# Reading a minibinder's interface with a DUF433 protein

The surface this binder covers has two parts. One is a largely hydrophobic stretch of helix and tail near the target's C-terminus, and the other is a polar, charged patch nearer its N-terminus. The target is a DUF433 domain-containing protein from Saliphagus, possibly a single domain of it, and the binder is a four-helix design of 77 residues.

Target sequence: MTITSDEEVLGGEPRIEGTRIAVRHVAGKVIDAGHPPAYVADQLDCSLASVYEALSYYYDNPEEMRAADRANAAAFERVRDSSIKPKEPIS

Starting binder: SEREKAFKKFIKIVLETEKEGHMNAKIVYILLEQVKLYESKKQREILIKIIKRALKDGPNLDNKEKKEIKKELKKLQ

Here is the predicted structure of the unmutated complex.
């Protein structure tokens, strides 16, 4: 199996073995962004087979993937909320 | 100062995000914007180092995103 998880890599998110490419990122590019799998493989510098294995894992593990998506979204919100703004709005 | 406090808070959150594996293009674009807003050379250098690390170790960035981020980073240097 080419999908693996290691606590010390990407916080333990499932990933394509031998890479730092998370299953979540492949799914985001193919499913959410609507890019063809072959295009995603080219853009991420991984095999098309690995893209399909990541998608298979994603669909086989929906609860784990939803939890990973929520954690990533929460991280983005924390970064955005802690950033300073360029200028106060004129009221 | 409030800017120094804001910077310390921000960096702590960004480093935890990096450790958890959540760095992606949207977050890096926030970092690029923040480089423009912090006036201290030291603070800007810290932000740039984090961006460069994401480019090097960031499998969560596709080739198009890396190219765009590298272009924006060059404008700041």
């Amino acid at each position: 199996m080419t999908i693996t998880s290691d606590e010390e890599v990407l916080g333990g998110e499932p990933r394509i073995e031998g890479t730092r490419i998370a299953v979540r990122h492949v799914a985001g590019k193919v499913i959410d962004a609507g890019h063809p799998p072959a295009y995603v493989a080219d853009q991420l510098d991984c095999s098309l087979a690995s893209v399909y294995e990541a998608l298979s894992y994603y669909y086989d593990n929906p609860e784990e993937m939803r939890a990973a998506d929520r954690a990533n979204a929460a991280a983005f919100e924390r970064v955005r909320d802690s950033s300073i703004k360029p200028k106060e709005p004129i009221s | 100062s409030e800017r120094e406090k804001a910077f310390k808070k921000f960096i702590k959150i960004v480093l935890e995000t990096e450790k958890e594996g959540h760095m992606n293009a949207k977050i890096v674009y926030i970092l690029l914007e923040q480089v423009k807003l912090y006036e201290s050379k030291k603070q800007r250098e810290i932000l740039i180092k984090i961006i460069k690390r994401a480019l090097k170790d960031g499998p969560n960035l596709d080739n198009k995103e890396k190219k765009e981020i590298k272009k924006e980073l060059k404008k700041l240097q």

All structures and outcomes here come from prediction, and no affinity has been measured. Each mutation is made in the binder and compared with the current lead, initially the starting design.

## 1. I27F

Binder I27, in helix 2, packs against target F76 and V79. With phenylalanine here, predicted affinity is essentially unchanged, and isoleucine stays. The ring keeps both contacts and reaches target A75, but binder N24 loses its hydrogen bond to target N72, so gain and loss may cancel.

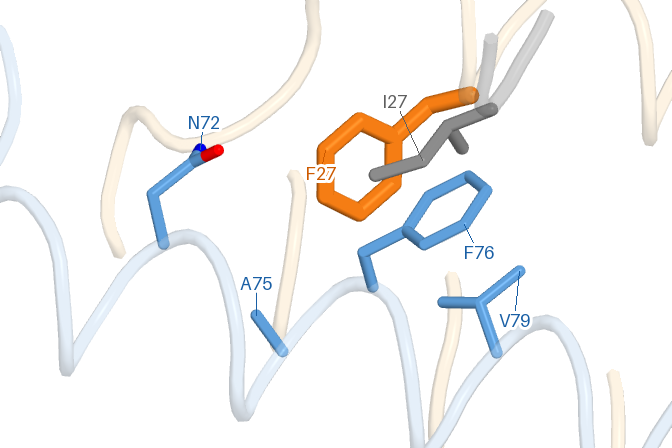
I27F beside target N72, A75, F76 and V79, with the old side chain gray, the new one orange and target residues blue. The close-ups each come from a single predicted structure, whose polar contacts are dashed; some don't hold up in repeat predictions, and the text doesn't count them.

## 2. P59G

P59 lies in the loop after helix 3 and rests on target R20. Glycine increases predicted affinity, and this mutant becomes the current lead. G59 only grazes target H25, while binder D57 now packs against R20 and binder H22 loses a backbone hydrogen bond to target N72. Removing proline's backbone constraint may let the loop settle more comfortably.

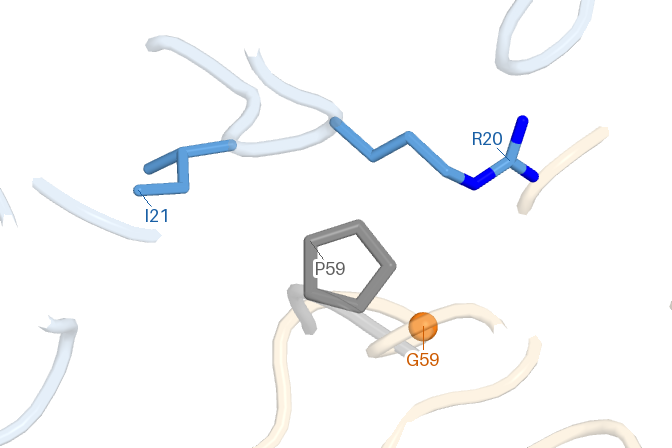
P59G with target R20 and I21.

## 3. F10W

F10, in helix 1, covers target V79, S82 and S83. Tryptophan is computed to be unfavorable. It keeps those contacts and even adds a hydrogen bond to the V79 backbone, but binder L37 loses touch with target K85. The larger ring perhaps disturbs the surrounding packing.

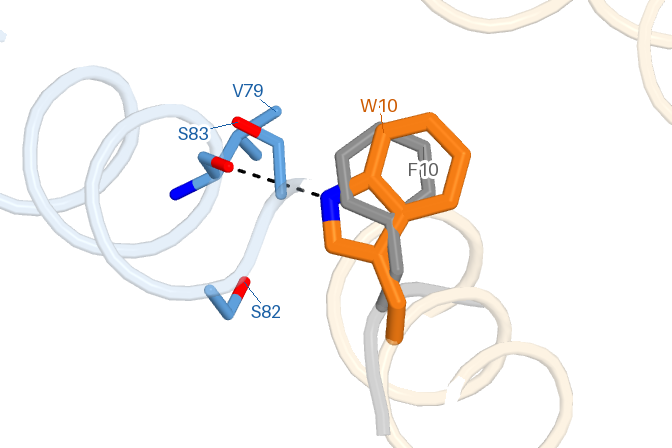
F10W with target V79, S82 and S83.

## 4. N63D

In helix 4, N63 packs on target Q43 and hydrogen-bonds to target D45 and the backbones of D42 and Q43. Predicted affinity decreases with aspartate. Only the backbone-to-backbone bond with Q43 survives. The likely reason is that aspartate lacks the amide's hydrogen-bond donor and brings negative charge close to two target acids.

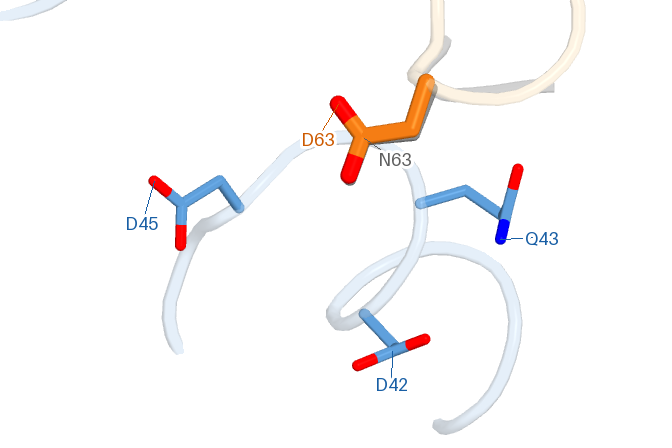
N63D with target D42, Q43 and D45.

## 5. E65F

E65, also in helix 4, forms a salt bridge with target K29. The phenylalanine mutant ranks far lower. It yields no reliable model of the complex, so its contacts cannot be read, but replacing the lysine's charge partner with a hydrophobic ring is a plausible cause.

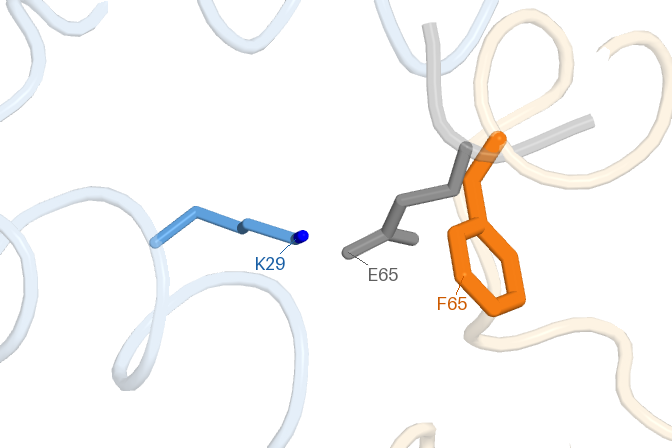
E65F near target K29, with the mutant overlaid on the lead's pose.

## 6. D57R

D57, in helix 3, packs against target R20. Reversing its charge leaves the ranking about level, and the mutation is not kept. R57 still lies against R20 despite their like charges, suggesting that charge matters little at this spot.

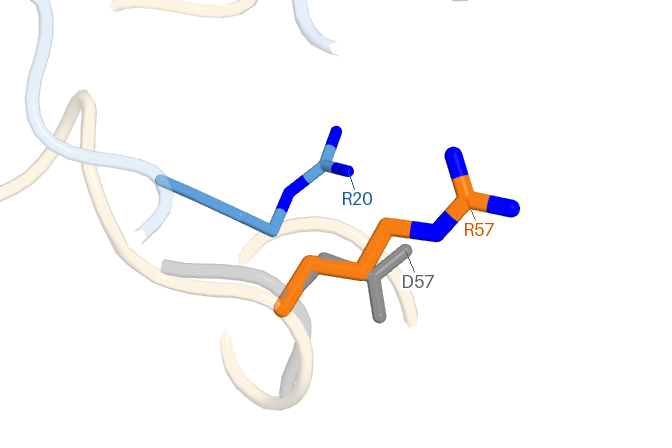
D57R with target R20.

## 7. E16D

E16, in helix 1, has no consistent contact with the target. Aspartate is computed to be neutral, so the lead is unchanged. D16 makes no lasting contact either, although binder N60 gains a backbone hydrogen bond to target H25. A shorter acid apparently serves equally well.

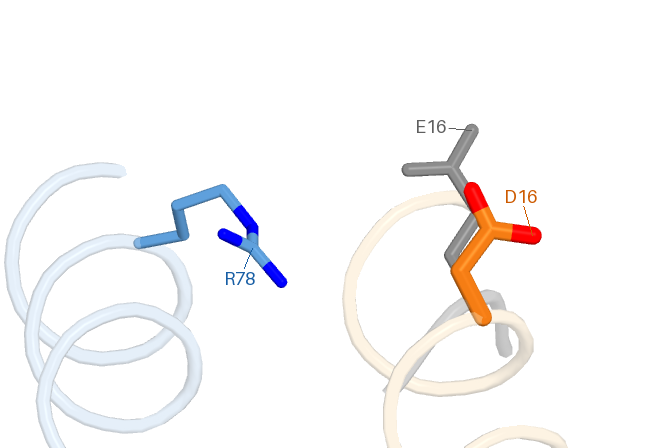
E16D with target R78.

## 8. D57Q

This time the aspartate resting on target R20 becomes glutamine. Predicted affinity hardly moves, and D57 stays. Q57 packs on R20 too. With negative, positive and neutral side chains all ranking alike, this looks like a tolerant contact.

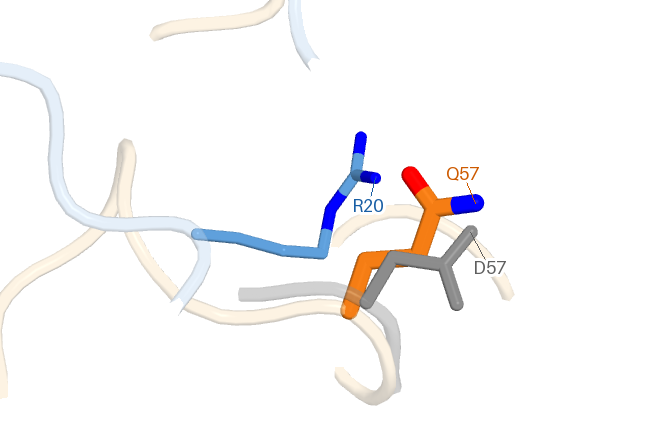
D57Q with target R20.

## 9. K19R

K19, in helix 1, just brushes target G11. The arginine mutant ranks alongside the current lead and is set aside. R19 makes the same glancing contact, and binder Q34 loses its packing on target I84. Exchanging one long cation for another probably matters little at the rim.

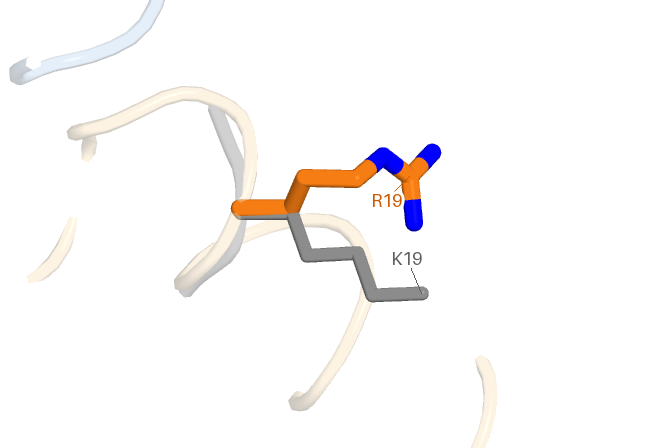
K19R, with no target residue close enough to draw.

## 10. Y38M

Y38, in the loop after helix 2, leans on target I84. Methionine makes no clear difference to predicted affinity, so tyrosine remains. M38 still touches I84, but its neighbors trade partners: binder R3 and L37 let go of I84, R3 reaches target K85 and K87, and binder E39 pairs with K87. These exchanges may roughly balance.

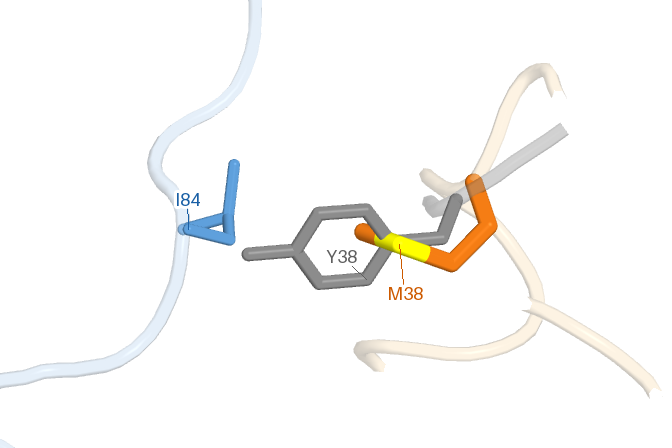
Y38M with target I84.

## 11. Q34Y

Q34, in helix 2, packs on target S83 and I84 and hydrogen-bonds to the I84 backbone. Predicted affinity decreases sharply with tyrosine. Y34 preserves all these interactions, but binder R3 and Y38 both lose I84. The ring may crowd the target's tail, though the contacts do not fully explain so large a drop.

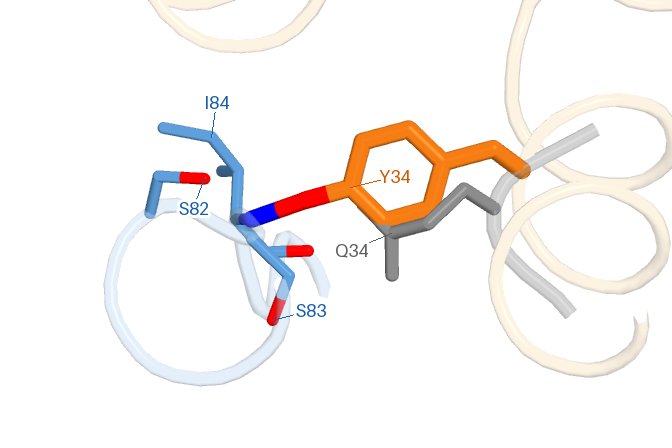
Q34Y with target S82, S83 and I84.

## 12. K64R

K64, in helix 4, hydrogen-bonds to target Q43 through its backbone. Arginine is computed to be about equivalent and is not carried forward. The bond persists, as expected when the main chain supplies it. A new backbone bond between binder K19 and target G11 brings no evident benefit.

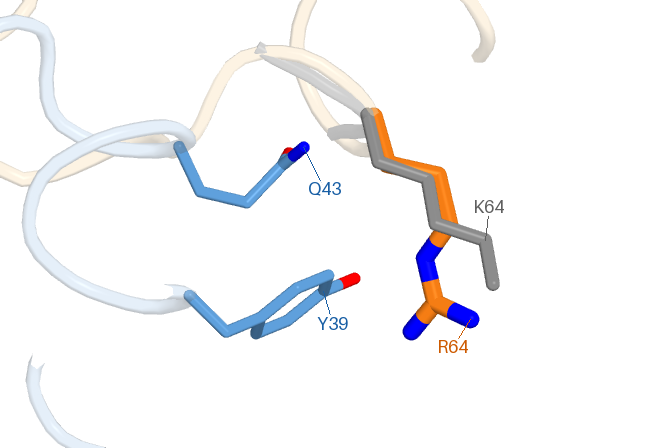
K64R with target Y39 and Q43.

## 13. K19P

The helix 1 lysine that skims target G11 now becomes proline. This is computed to be strongly unfavorable, and no dependable binding mode emerges. Since arginine is tolerated, the trouble probably lies in the backbone: proline lacks an amide hydrogen and could distort the helix.

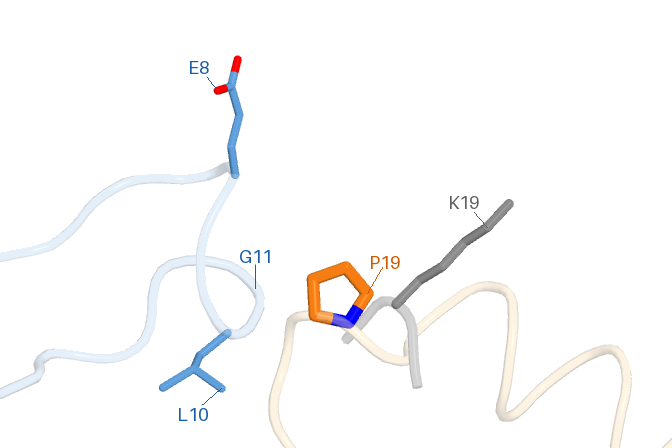
K19P near target E8, L10 and G11, with the mutant overlaid on the lead's pose.

## 14. N60D

N60, in the loop before helix 4, lightly touches target L10 and H25. With aspartate, predicted affinity holds steady, and the lead keeps asparagine. D60 forms a salt bridge with target R24, while binder D57 comes off target R20. That loss, or the cost of shedding water around the charges, may offset the new pair.

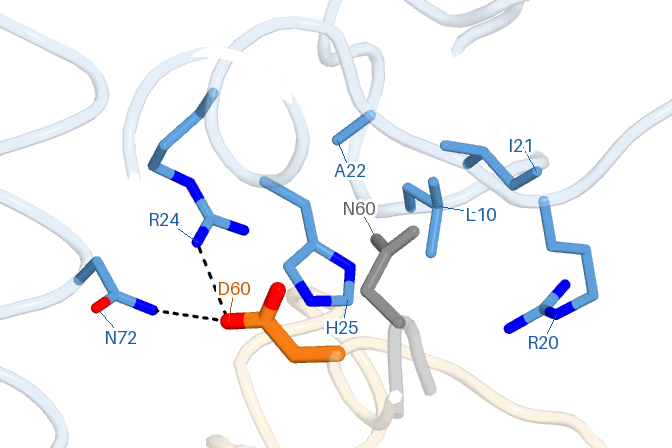
N60D with target L10, R20, I21, A22, R24, H25 and N72.

## 15. E16L

Leucine replaces E16, the helix 1 glutamate without a regular target partner. The mutant ranks far below the current lead, and its placement on the target is uncertain. Direct contacts offer no explanation. Because aspartate is tolerated, polarity or negative charge here may support the binder's fold or its electrostatic match to the target.

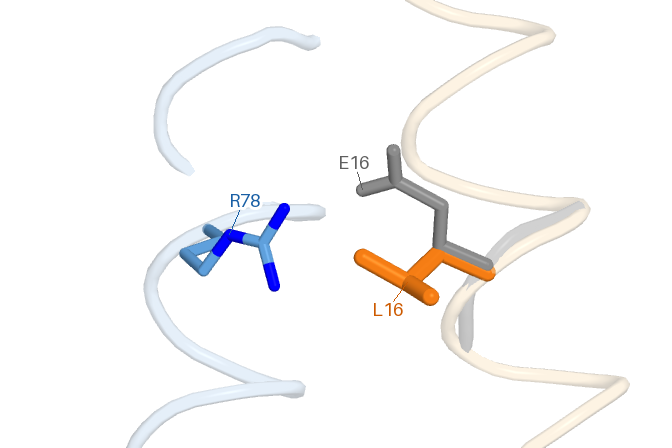
E16L near target R78, with the mutant overlaid on the lead's pose.

## 16. R3T

R3, near the start of helix 1, packs against target I84. Threonine is computed to be favorable and joins P59G in the current lead. T3 makes no persistent target contact, and binder Q34 also loses its packing on I84, so the contacts do not account for the gain. Removing a positive charge near target K85 and K87 might help.

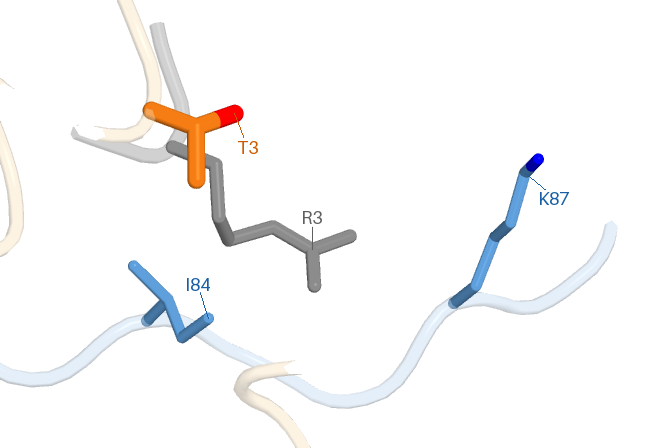
R3T with target I84 and K87.

## 17. Q34Y

In the lead carrying T3, Q34 packs on target S83 and hydrogen-bonds to the I84 backbone. Tyrosine again causes a large decrease in predicted affinity. The binder now adopts a different pose, with Y34 against target Y52. The ring seems to suit the original site poorly whether position 3 is arginine or threonine.

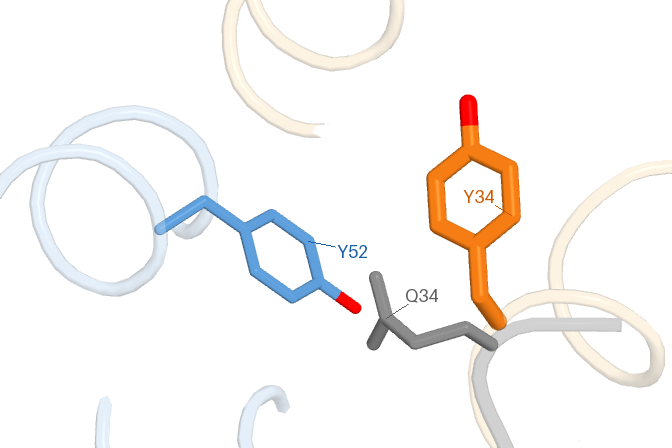
Q34Y with target Y52, with the lead binder overlaid on the mutant's pose.

## What this target wants from a binder

The best design is R3T+P59G. It ranks far higher than the start, and its interface is predicted with confidence.

Final binder: SETEKAFKKFIKIVLETEKEGHMNAKIVYILLEQVKLYESKKQREILIKIIKRALKDGGNLDNKEKKEIKKELKKLQ

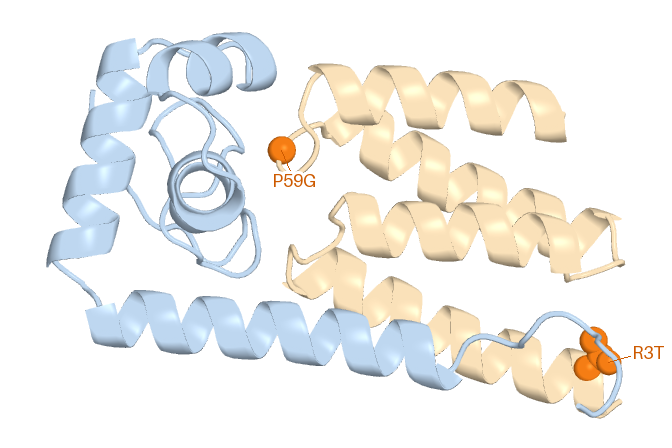
The final complex, with the target pale blue, the binder pale orange and the side chains that differ from the start as orange spheres.

The predictions favor a hydrophobic face over the target's C-terminal helix. Binder F10, I13, T17, I27 and I30 surround target V79, with K26, I27 and I30 covering target F76. At the margins, binder H22 and N24 meet target N72, and binder E20 pairs with target R78. Along the target's tail, binder L37 and Y38 pack on I84 while Q34 bonds to its backbone. Many of these positions are untested, but extra bulk is neutral at 27 and computed to be unfavorable as tryptophan at 10 or tyrosine at 34.

On the polar patch, the models favor an amide at binder position 63, facing target D42 and Q43, and an acid at 65 that joins binder D62 in pairing with target K29. They prefer glycine to proline at 59, whose backbone bonds to target H25 in the final model, and threonine to arginine at 3. Binder positions 38, 57, 60 and 64 accept the substitutions tried.

Besides those large rings at 10 and 34, the predictions argue against aspartate at 63, phenylalanine at 65, proline at 19 and leucine at 16. Positions 16 and 19 scarcely meet the target, yet their chemistry still appears to matter.